Editing a minibinder against an Rrf2 family transcriptional regulator

The target was an Rrf2 family transcriptional regulator from the Parcubacteria group, possibly a single domain of it.

Target sequence: MMFTTKTEYGMRAMLALLKADEKNPLSLAQIAKEEHISQPYLERLFKQLKTDGLVKSAKGSSGGYYLARKPQDINMFEIVEALEGPLSVFYCMSEGARKMVCTPTRCLTKNVWHELQANIIKTLRKFTLADLA

Starting minibinder: MMTKEEFMGMPKDERLRKAIEILLEAGILKPEDAPNALRLYDNPEVDEKEIEKLISNVFGNIDDDVSEEAKNAADALHDIFMVMLHEARAKNQ

Folding the sequences together gives this model.
Amino acid sequence: MMFTTKTEYGMRAMLALLKADEKNPLSLAQIAKEEHISQPYLERLFKQLKTDGLVKSAKGSSGGYYLARKPQDINMFEIVEALEGPLSVFYCMSEGARKMVCTPTRCLTKNVWHELQANIIKTLRKFTLADLA
Amino acid sequence: MMTKEEFMGMPKDERLRKAIEILLEAGILKPEDAPNALRLYDNPEVDEKEIEKLISNVFGNIDDDVSEEAKNAADALHDIFMVMLHEARAKNQ
Repeated sequence: MMFTTKTEYGMRAMLALLKADEKNPLSLAQIAKEEHISQPYLERLFKQLKTDGLVKSAKGSSGGYYLARKPQDINMFEIVEALEGPLSVFYCMSEGARKMVCTPTRCLTKNVWHELQANIIKTLRKFTLADLA
Repeated sequence: MMTKEEFMGMPKDERLRKAIEILLEAGILKPEDAPNALRLYDNPEVDEKEIEKLISNVFGNIDDDVSEEAKNAADALHDIFMVMLHEARAKNQ
């Protein structure tokens, strides 16, 4: 399964940040309450999003968050990749896939799945956070 | 060492049992929590409040020292229960 509910929850959190900025950051507690997301889970999501440069934490002990780039500069593929890691249609297509899933000689259907995966990625890159607002 | 890809390749029931096993070994779930997680999964009446409590407890016990395998197991457990919640909510609409 290429996408999990992490993508749904991460997208909702990113959309909540549309109203935040560096001067008016949004706290995880507020996002958790408004979106009905477990705050400890949200902390894990934001750690991943921050590591990939999609969000920034505000200075100070209260620590709110805001988008690291303008909404029109953040595409859906970046968010999905930050939360789900490298996308693959089947786990045998990932760079870390174990060889025993496929035969060692060749896979007759492999080119079909690579084309599908490329098209999914292309579609995700087409949309930005600004497009969803 | 269980990767995210290996988890996602498993049947749902197997994923849940493996995730619980890993979380028990990591000390993130206590022995009494495993039967509760299985009970919540098997209950035809989805108990949203108890599922959310389980999720908050699991992720409240995760820090930077927890192995990647245990973090992947926690994510798998979250995904299984959130899909279950979403399906239950869709049936009630």

All structures and binding effects described here were computed, and none was measured.

The first design made the binder edits G60→S in helix 4 and V83→N in helix 5, where the old residues grazed target P40 and T5, respectively. The predicted consequence for complex formation was a gain, and this became the working design. Both contacts stayed marginal, while binder M82 lost touch with target T5. The contacts did not explain the improvement.

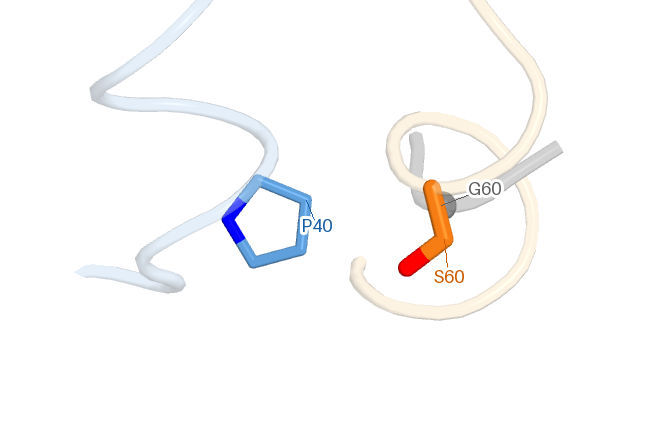
G60→S beside target P40, with the old side chain in gray, the new one in orange and target residues in blue. Dashes in these pictures mark polar contacts in a single prediction; the description keeps to bonds found in a majority of the models.

Next came E6→I in helix 1, where the glutamate now had no steady partner, and K71→G in helix 5, where the lysine lay against target R44. Predicted affinity was much higher, and both edits were carried forward. I6 found no steady partner either, but G71 formed a backbone hydrogen bond to target R44, and binder D64 gained one to target K47. Removing a positive side chain from beside an arginine may have eased the approach, although neither edit was tested alone.

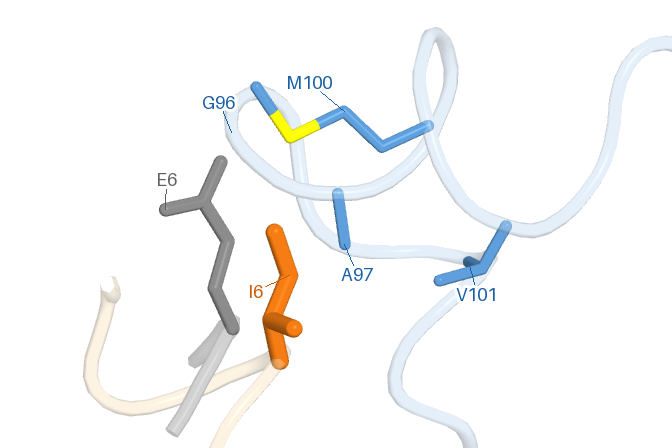
E6→I with target G96, A97, M100 and V101.

H78→F and M82→K both altered helix 5. The histidine had hydrogen-bonded to target T5 and rested against Y9 and Y41, and the methionine had touched Y9. Given these edits, the binder was expected to fall far short of the working design. F78 kept the tyrosine contacts but could not form the hydrogen bond, and K82 lay against target T5 and Y9. Aromatic bulk alone may have been insufficient, or the added charge poorly accommodated.

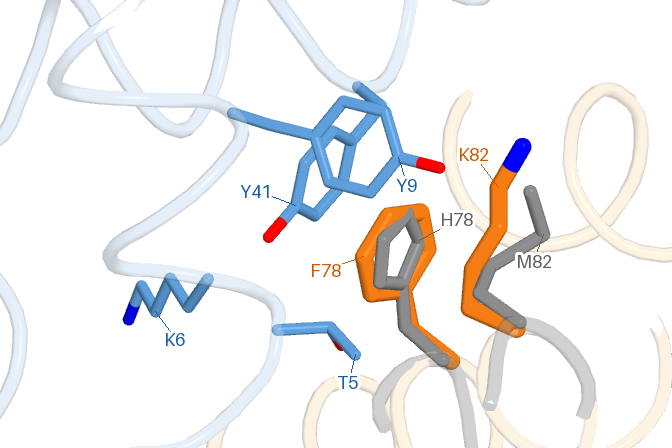
H78→F and M82→K with target T5, K6, Y9 and Y41.

K4→R, in helix 1, replaced a lysine that formed a salt bridge with target E84 and a hydrogen bond to its backbone. H78→I replaced the histidine beside target T5, Y9 and Y41. Carrying both, the binder was severely impaired in predicted binding and could not be placed reliably on the target. Since arginine preserves the charge, the loss of the polar ring was a plausible but unproven cause.

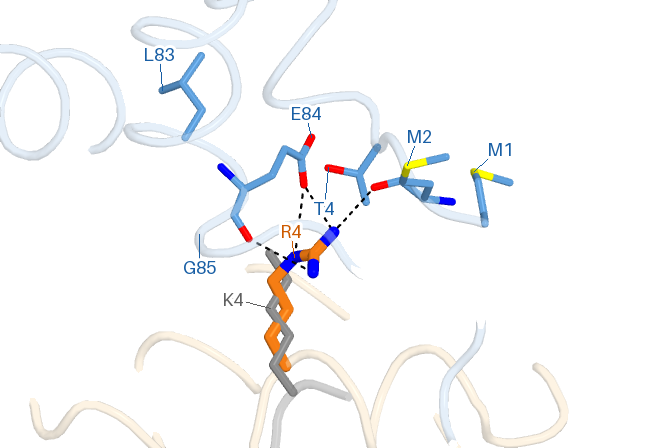
K4→R with target M1, T4, L83 and E84.

E5→R changed a helix 1 residue touching target S94, and D75→P removed a helix 5 aspartate salt-bridged to target K6 and R44. With these included, the binder was predicted to underperform the working design badly. No dependable binding arrangement emerged. Proline lacks both the charge and the backbone NH that sustains a helix, so it may have disturbed pairing and structure together.

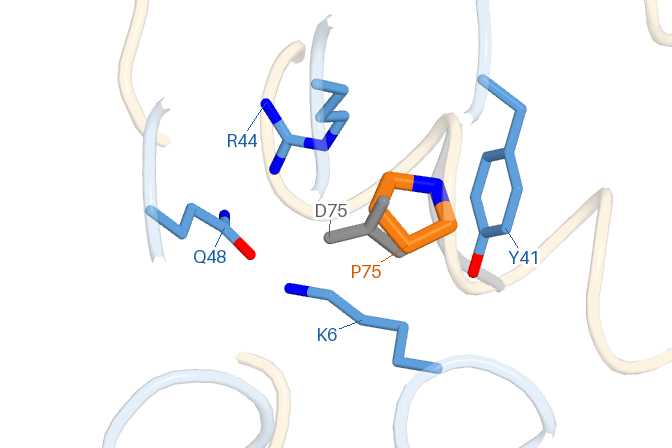
D75→P, laid onto the earlier design's pose, with target K6, Y41, R44 and Q48.

K4→Q neutralized the lysine paired with target E84, while G71→S added a side chain at the backbone hydrogen bond to target R44. The computed result was a large loss. Q4 and S71 still hydrogen-bonded to those partners, but the E84 salt bridge disappeared, as did binder D64's backbone bond to target K47. A neutral bond was perhaps a poor substitute for an ion pair, and even serine may have hindered the close approach.

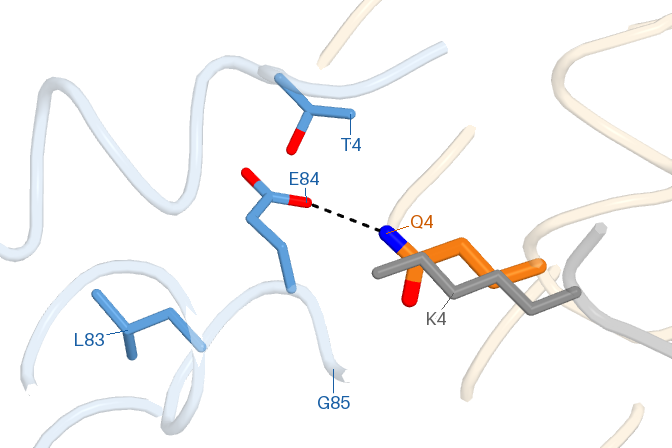
K4→Q with target T4, L83, E84 and G85.

F59→Y added a hydroxyl to the helix 4 ring nestled against target P40, Y41 and R44, and M82→Q changed the methionine touching target Y9. The pair appeared to leave predicted affinity far lower. Y59 kept the same neighbors and Q82 hydrogen-bonded to target Y9, although binder H86 no longer lay against that tyrosine. Burying a hydroxyl without a partner could have outweighed the new bond.

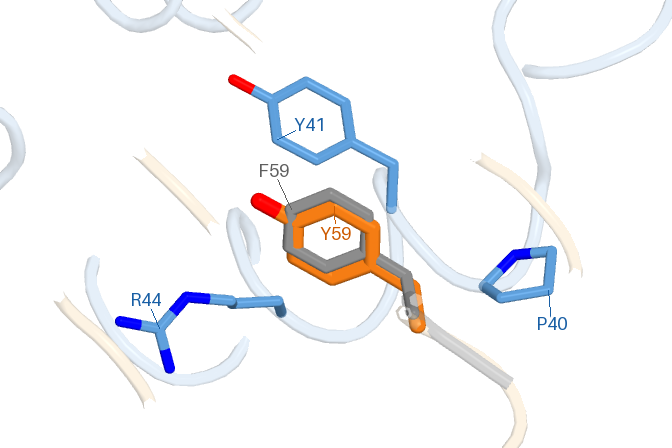
F59→Y with target P40, Y41 and R44.

K4→P removed the lysine engaging target E84, and D64→E lengthened the loop aspartate that held target K47 through a salt bridge and a backbone hydrogen bond. This variant was expected to fall short of the working design. P4 had no lasting contact, and E64 only brushed the lysine. Both ion pairs were gone, suggesting that charge helped only when suitably positioned.

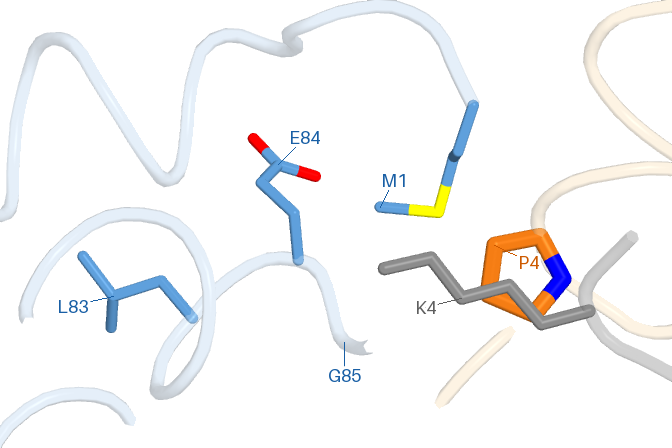
K4→P with target M1, L83, E84 and G85.

G9→V enlarged a helix 1 residue that skimmed target Y91, and H78→V shortened the side chain reaching target T5, Y9 and Y41. So edited, the binder was greatly weakened in modelled binding. V9 settled against target Y91, but V78 retained only Y41, and binder H86 lost its hydrogen bond to target Y9. New bonds elsewhere apparently did not compensate for the thinner contact along helix 5.

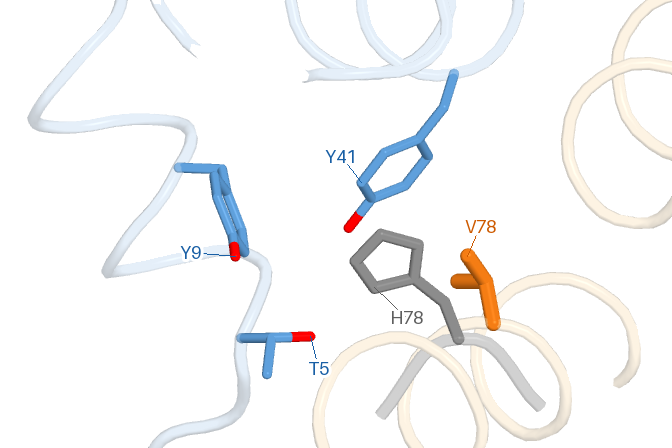
H78→V with target T5, Y9 and Y41.

F59→Y, at the ring contacting target P40, Y41 and R44, was then combined with D75→E, at the aspartate bridging target K6 and R44. The model had this design trailing the working design by a wide margin, with no trustworthy placement. Glutamate conserved the charge, so its extra length, the tyrosine hydroxyl or both may have spoiled the fit around R44.

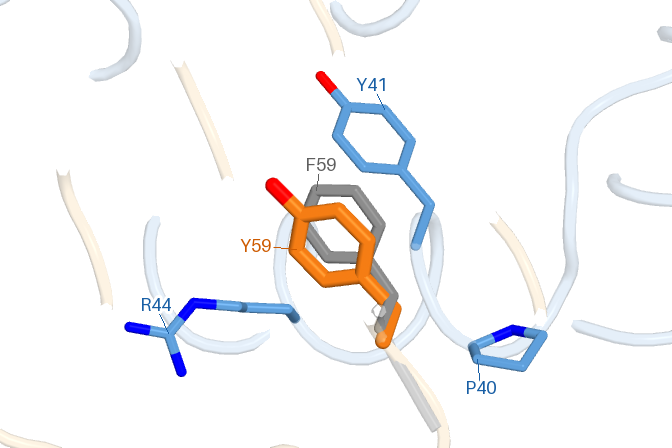
F59→Y with target P40, Y41 and R44.

Another design joined F59→Y, on the same target patch, with M8→T, at a helix 1 methionine in faint contact with target M1 and T4. The predicted effect on complex formation was a heavy loss. Y59 kept the phenylalanine's contacts, and T8 grazed target M2. Because position 8 had offered so little contact, suspicion fell on the hydroxyl, though threonine could also have destabilized its helix.

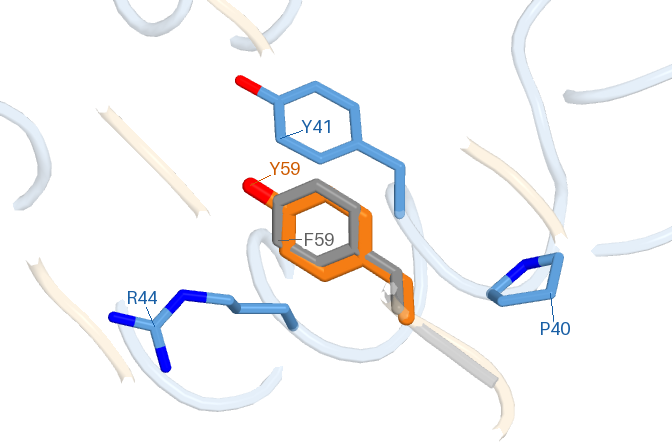
F59→Y with target P40, Y41 and R44.

K4→H and D64→S replaced the binder's charged partners for target E84 and K47. Affinity came out lower in the prediction. H4 hydrogen-bonded to target E84 and S64 kept the backbone bond to K47, but neither formed a salt bridge. The charges themselves therefore seemed to matter at one or both sites.

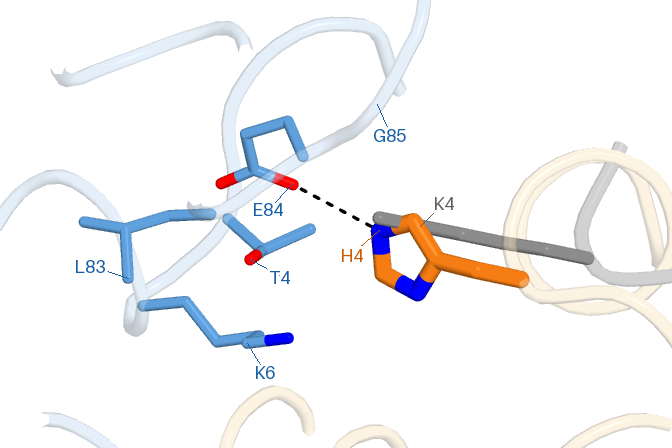
K4→H with target T4, K6, L83 and E84.

F59→E put an acid in place of the ring against target P40, Y41 and R44, and H78→F replaced the histidine bonded to target T5. The binder was expected to lag well behind the working design. It shifted on the target, and E59 took over the salt bridge to target K47 from binder D64 while approaching the like charge of target E43. F78 lost target T5 and Y9. An ion pair was probably no replacement for the ring's nonpolar surface.

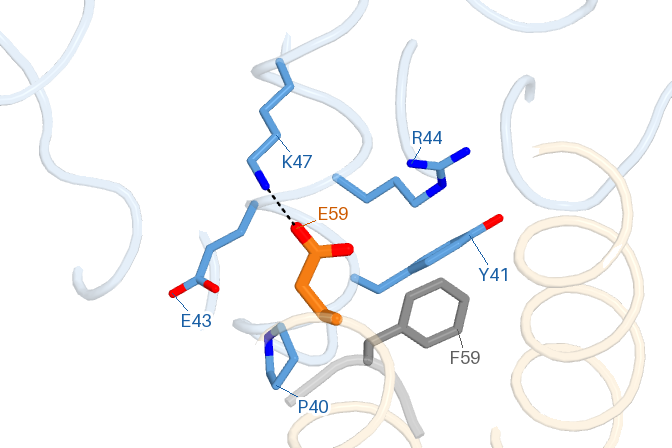
F59→E with target P40, Y41, E43, R44 and K47.

In helix 5, I80→T changed a residue without steady target contact, and H86→N changed one that leaned on and hydrogen-bonded to target Y9. With this pair the binder was impaired in computed binding. T80 stayed out of contact, N86 only brushed target T5 and E8, and binder H78 lost its bond to T5. Asparagine was perhaps too small to hold the tyrosine, though an effect of T80 on the fold remained possible.

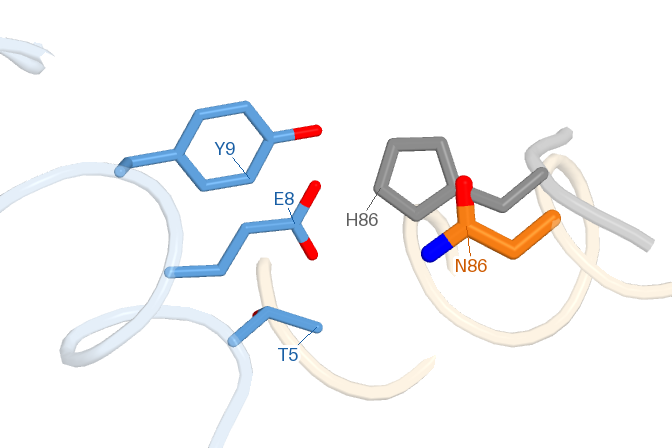
H86→N with target T5, E8 and Y9.

G9→A added a methyl group near target Y91, and S60→G removed the serine that by now rested on target P40. This design was predicted to track the working design closely and was not adopted. A9 made firmer contact with target Y91, while G60 kept only a light touch on P40. Either both edits mattered little or their effects cancelled.

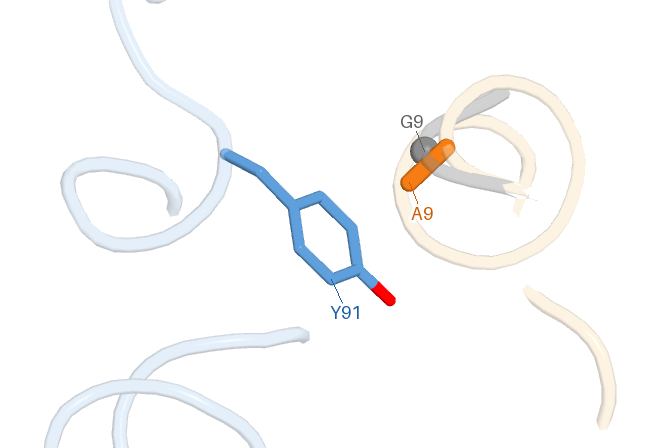
G9→A with target Y91.

D79→N and N83→D moved a negative charge one turn along helix 5. D79 had touched target T4 and hydrogen-bonded to the backbone of T5, which N83 just reached. The modelled consequence was a loss. N79 preserved those contacts and added a bond to target T5, while D83 stayed peripheral. The contacts gave no clear reason, though a carboxylate may accept a backbone hydrogen bond more strongly than an amide.

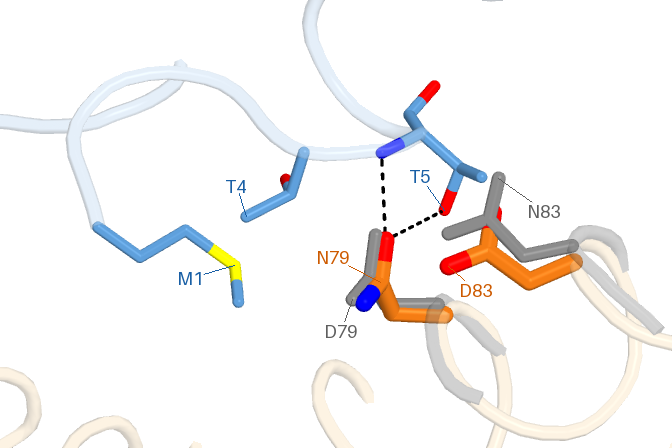
D79→N and N83→D with target M1, T4 and T5.

S56→D changed a helix 4 serine in light contact with target S38 and P40, and D63→S changed a loop residue with no steady partner. Predicted affinity rose, and this became the working design. D56 hydrogen-bonded to target S38, while S63 remained out of contact. The carboxylate plausibly made a better acceptor than serine, but the credit could not be divided between the edits.

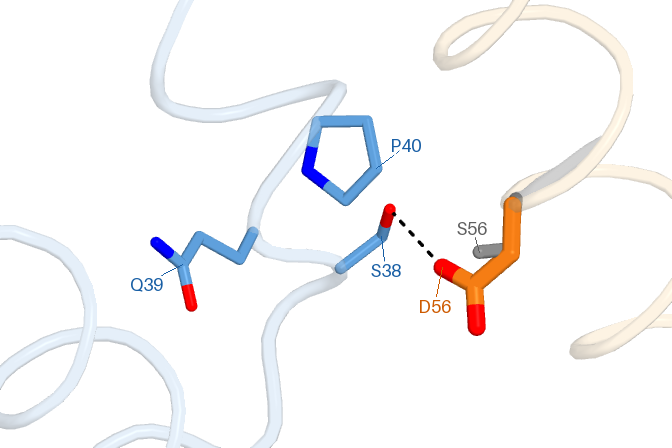
S56→D with target S38, Q39 and P40.

D56→K reversed the charge of the residue bonded to target S38, alongside F59→Y at the ring on target P40, Y41 and R44. The expectation was much weaker binding than the working design's. K56 lay against target P40 without the hydrogen bond, and Y59 again kept its neighbors. The missing bond and the added hydroxyl may both have contributed.

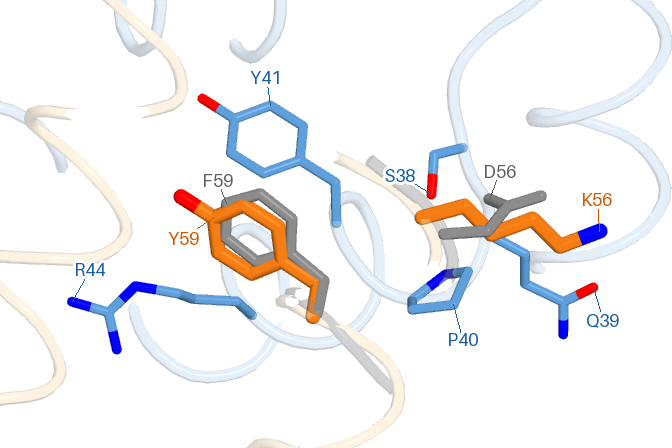
D56→K and F59→Y with target S38, P40, Y41 and R44.

D75→T removed the aspartate paired with target K6 and R44, and D79→Y removed the one beside target T4 and T5. Bearing both, the binder was profoundly impaired in predicted binding, and its position was uncertain. Lost charge pairing and crowding by the tyrosine were both plausible causes.

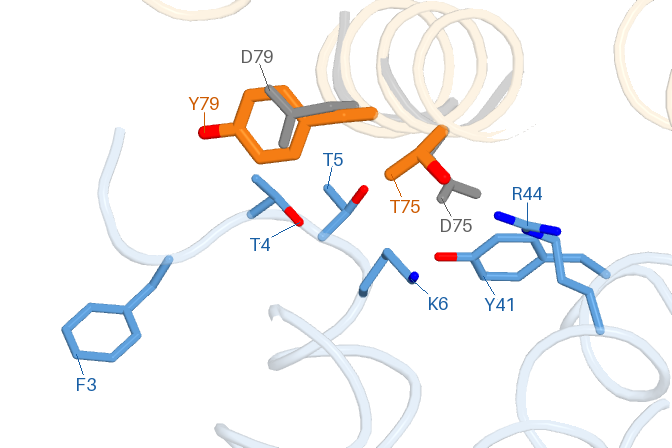
D75→T and D79→Y, laid onto the earlier design's pose, with target T4, T5, K6 and R44.

The best design overall carried E6→I, S56→D, G60→S, D63→S, K71→G and V83→N. It was predicted to bind far better than the starting minibinder, through a confidently modelled interface.

Final minibinder: MMTKEIFMGMPKDERLRKAIEILLEAGILKPEDAPNALRLYDNPEVDEKEIEKLIDNVFSNISDDVSEEAGNAADALHDIFMNMLHEARAKNQ

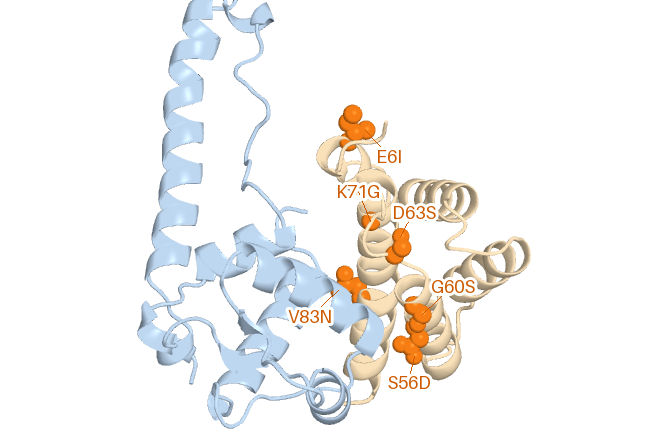
The whole final complex, with the target in pale blue, the binder in pale orange and side chains that differ from the start as orange spheres.

Because edits always came in pairs, the preferences at single positions were inferred. The predictions favored a nonpolar ring, binder F59, against target P40, Y41 and R44, and polar rings, binder H78 and H86, at target Y9, with H78 also reaching T5 and Y41. They favored short acids: binder D75 between target K6 and R44, D64 at target K47, D79 at the backbone of target T5, and D56 at target S38. Binder K4 supplied the positive charge for target E84, and G71 left room for a backbone bond to target R44.

The predictions disfavored designs with a hydroxyl or charge at binder position 59, a purely nonpolar residue at 78, proline in the contacting helices, or neutral substitutes in the salt bridges. Even conservative replacements accompanied predicted losses, suggesting that this target required the appropriate length and shape as well as the appropriate charge.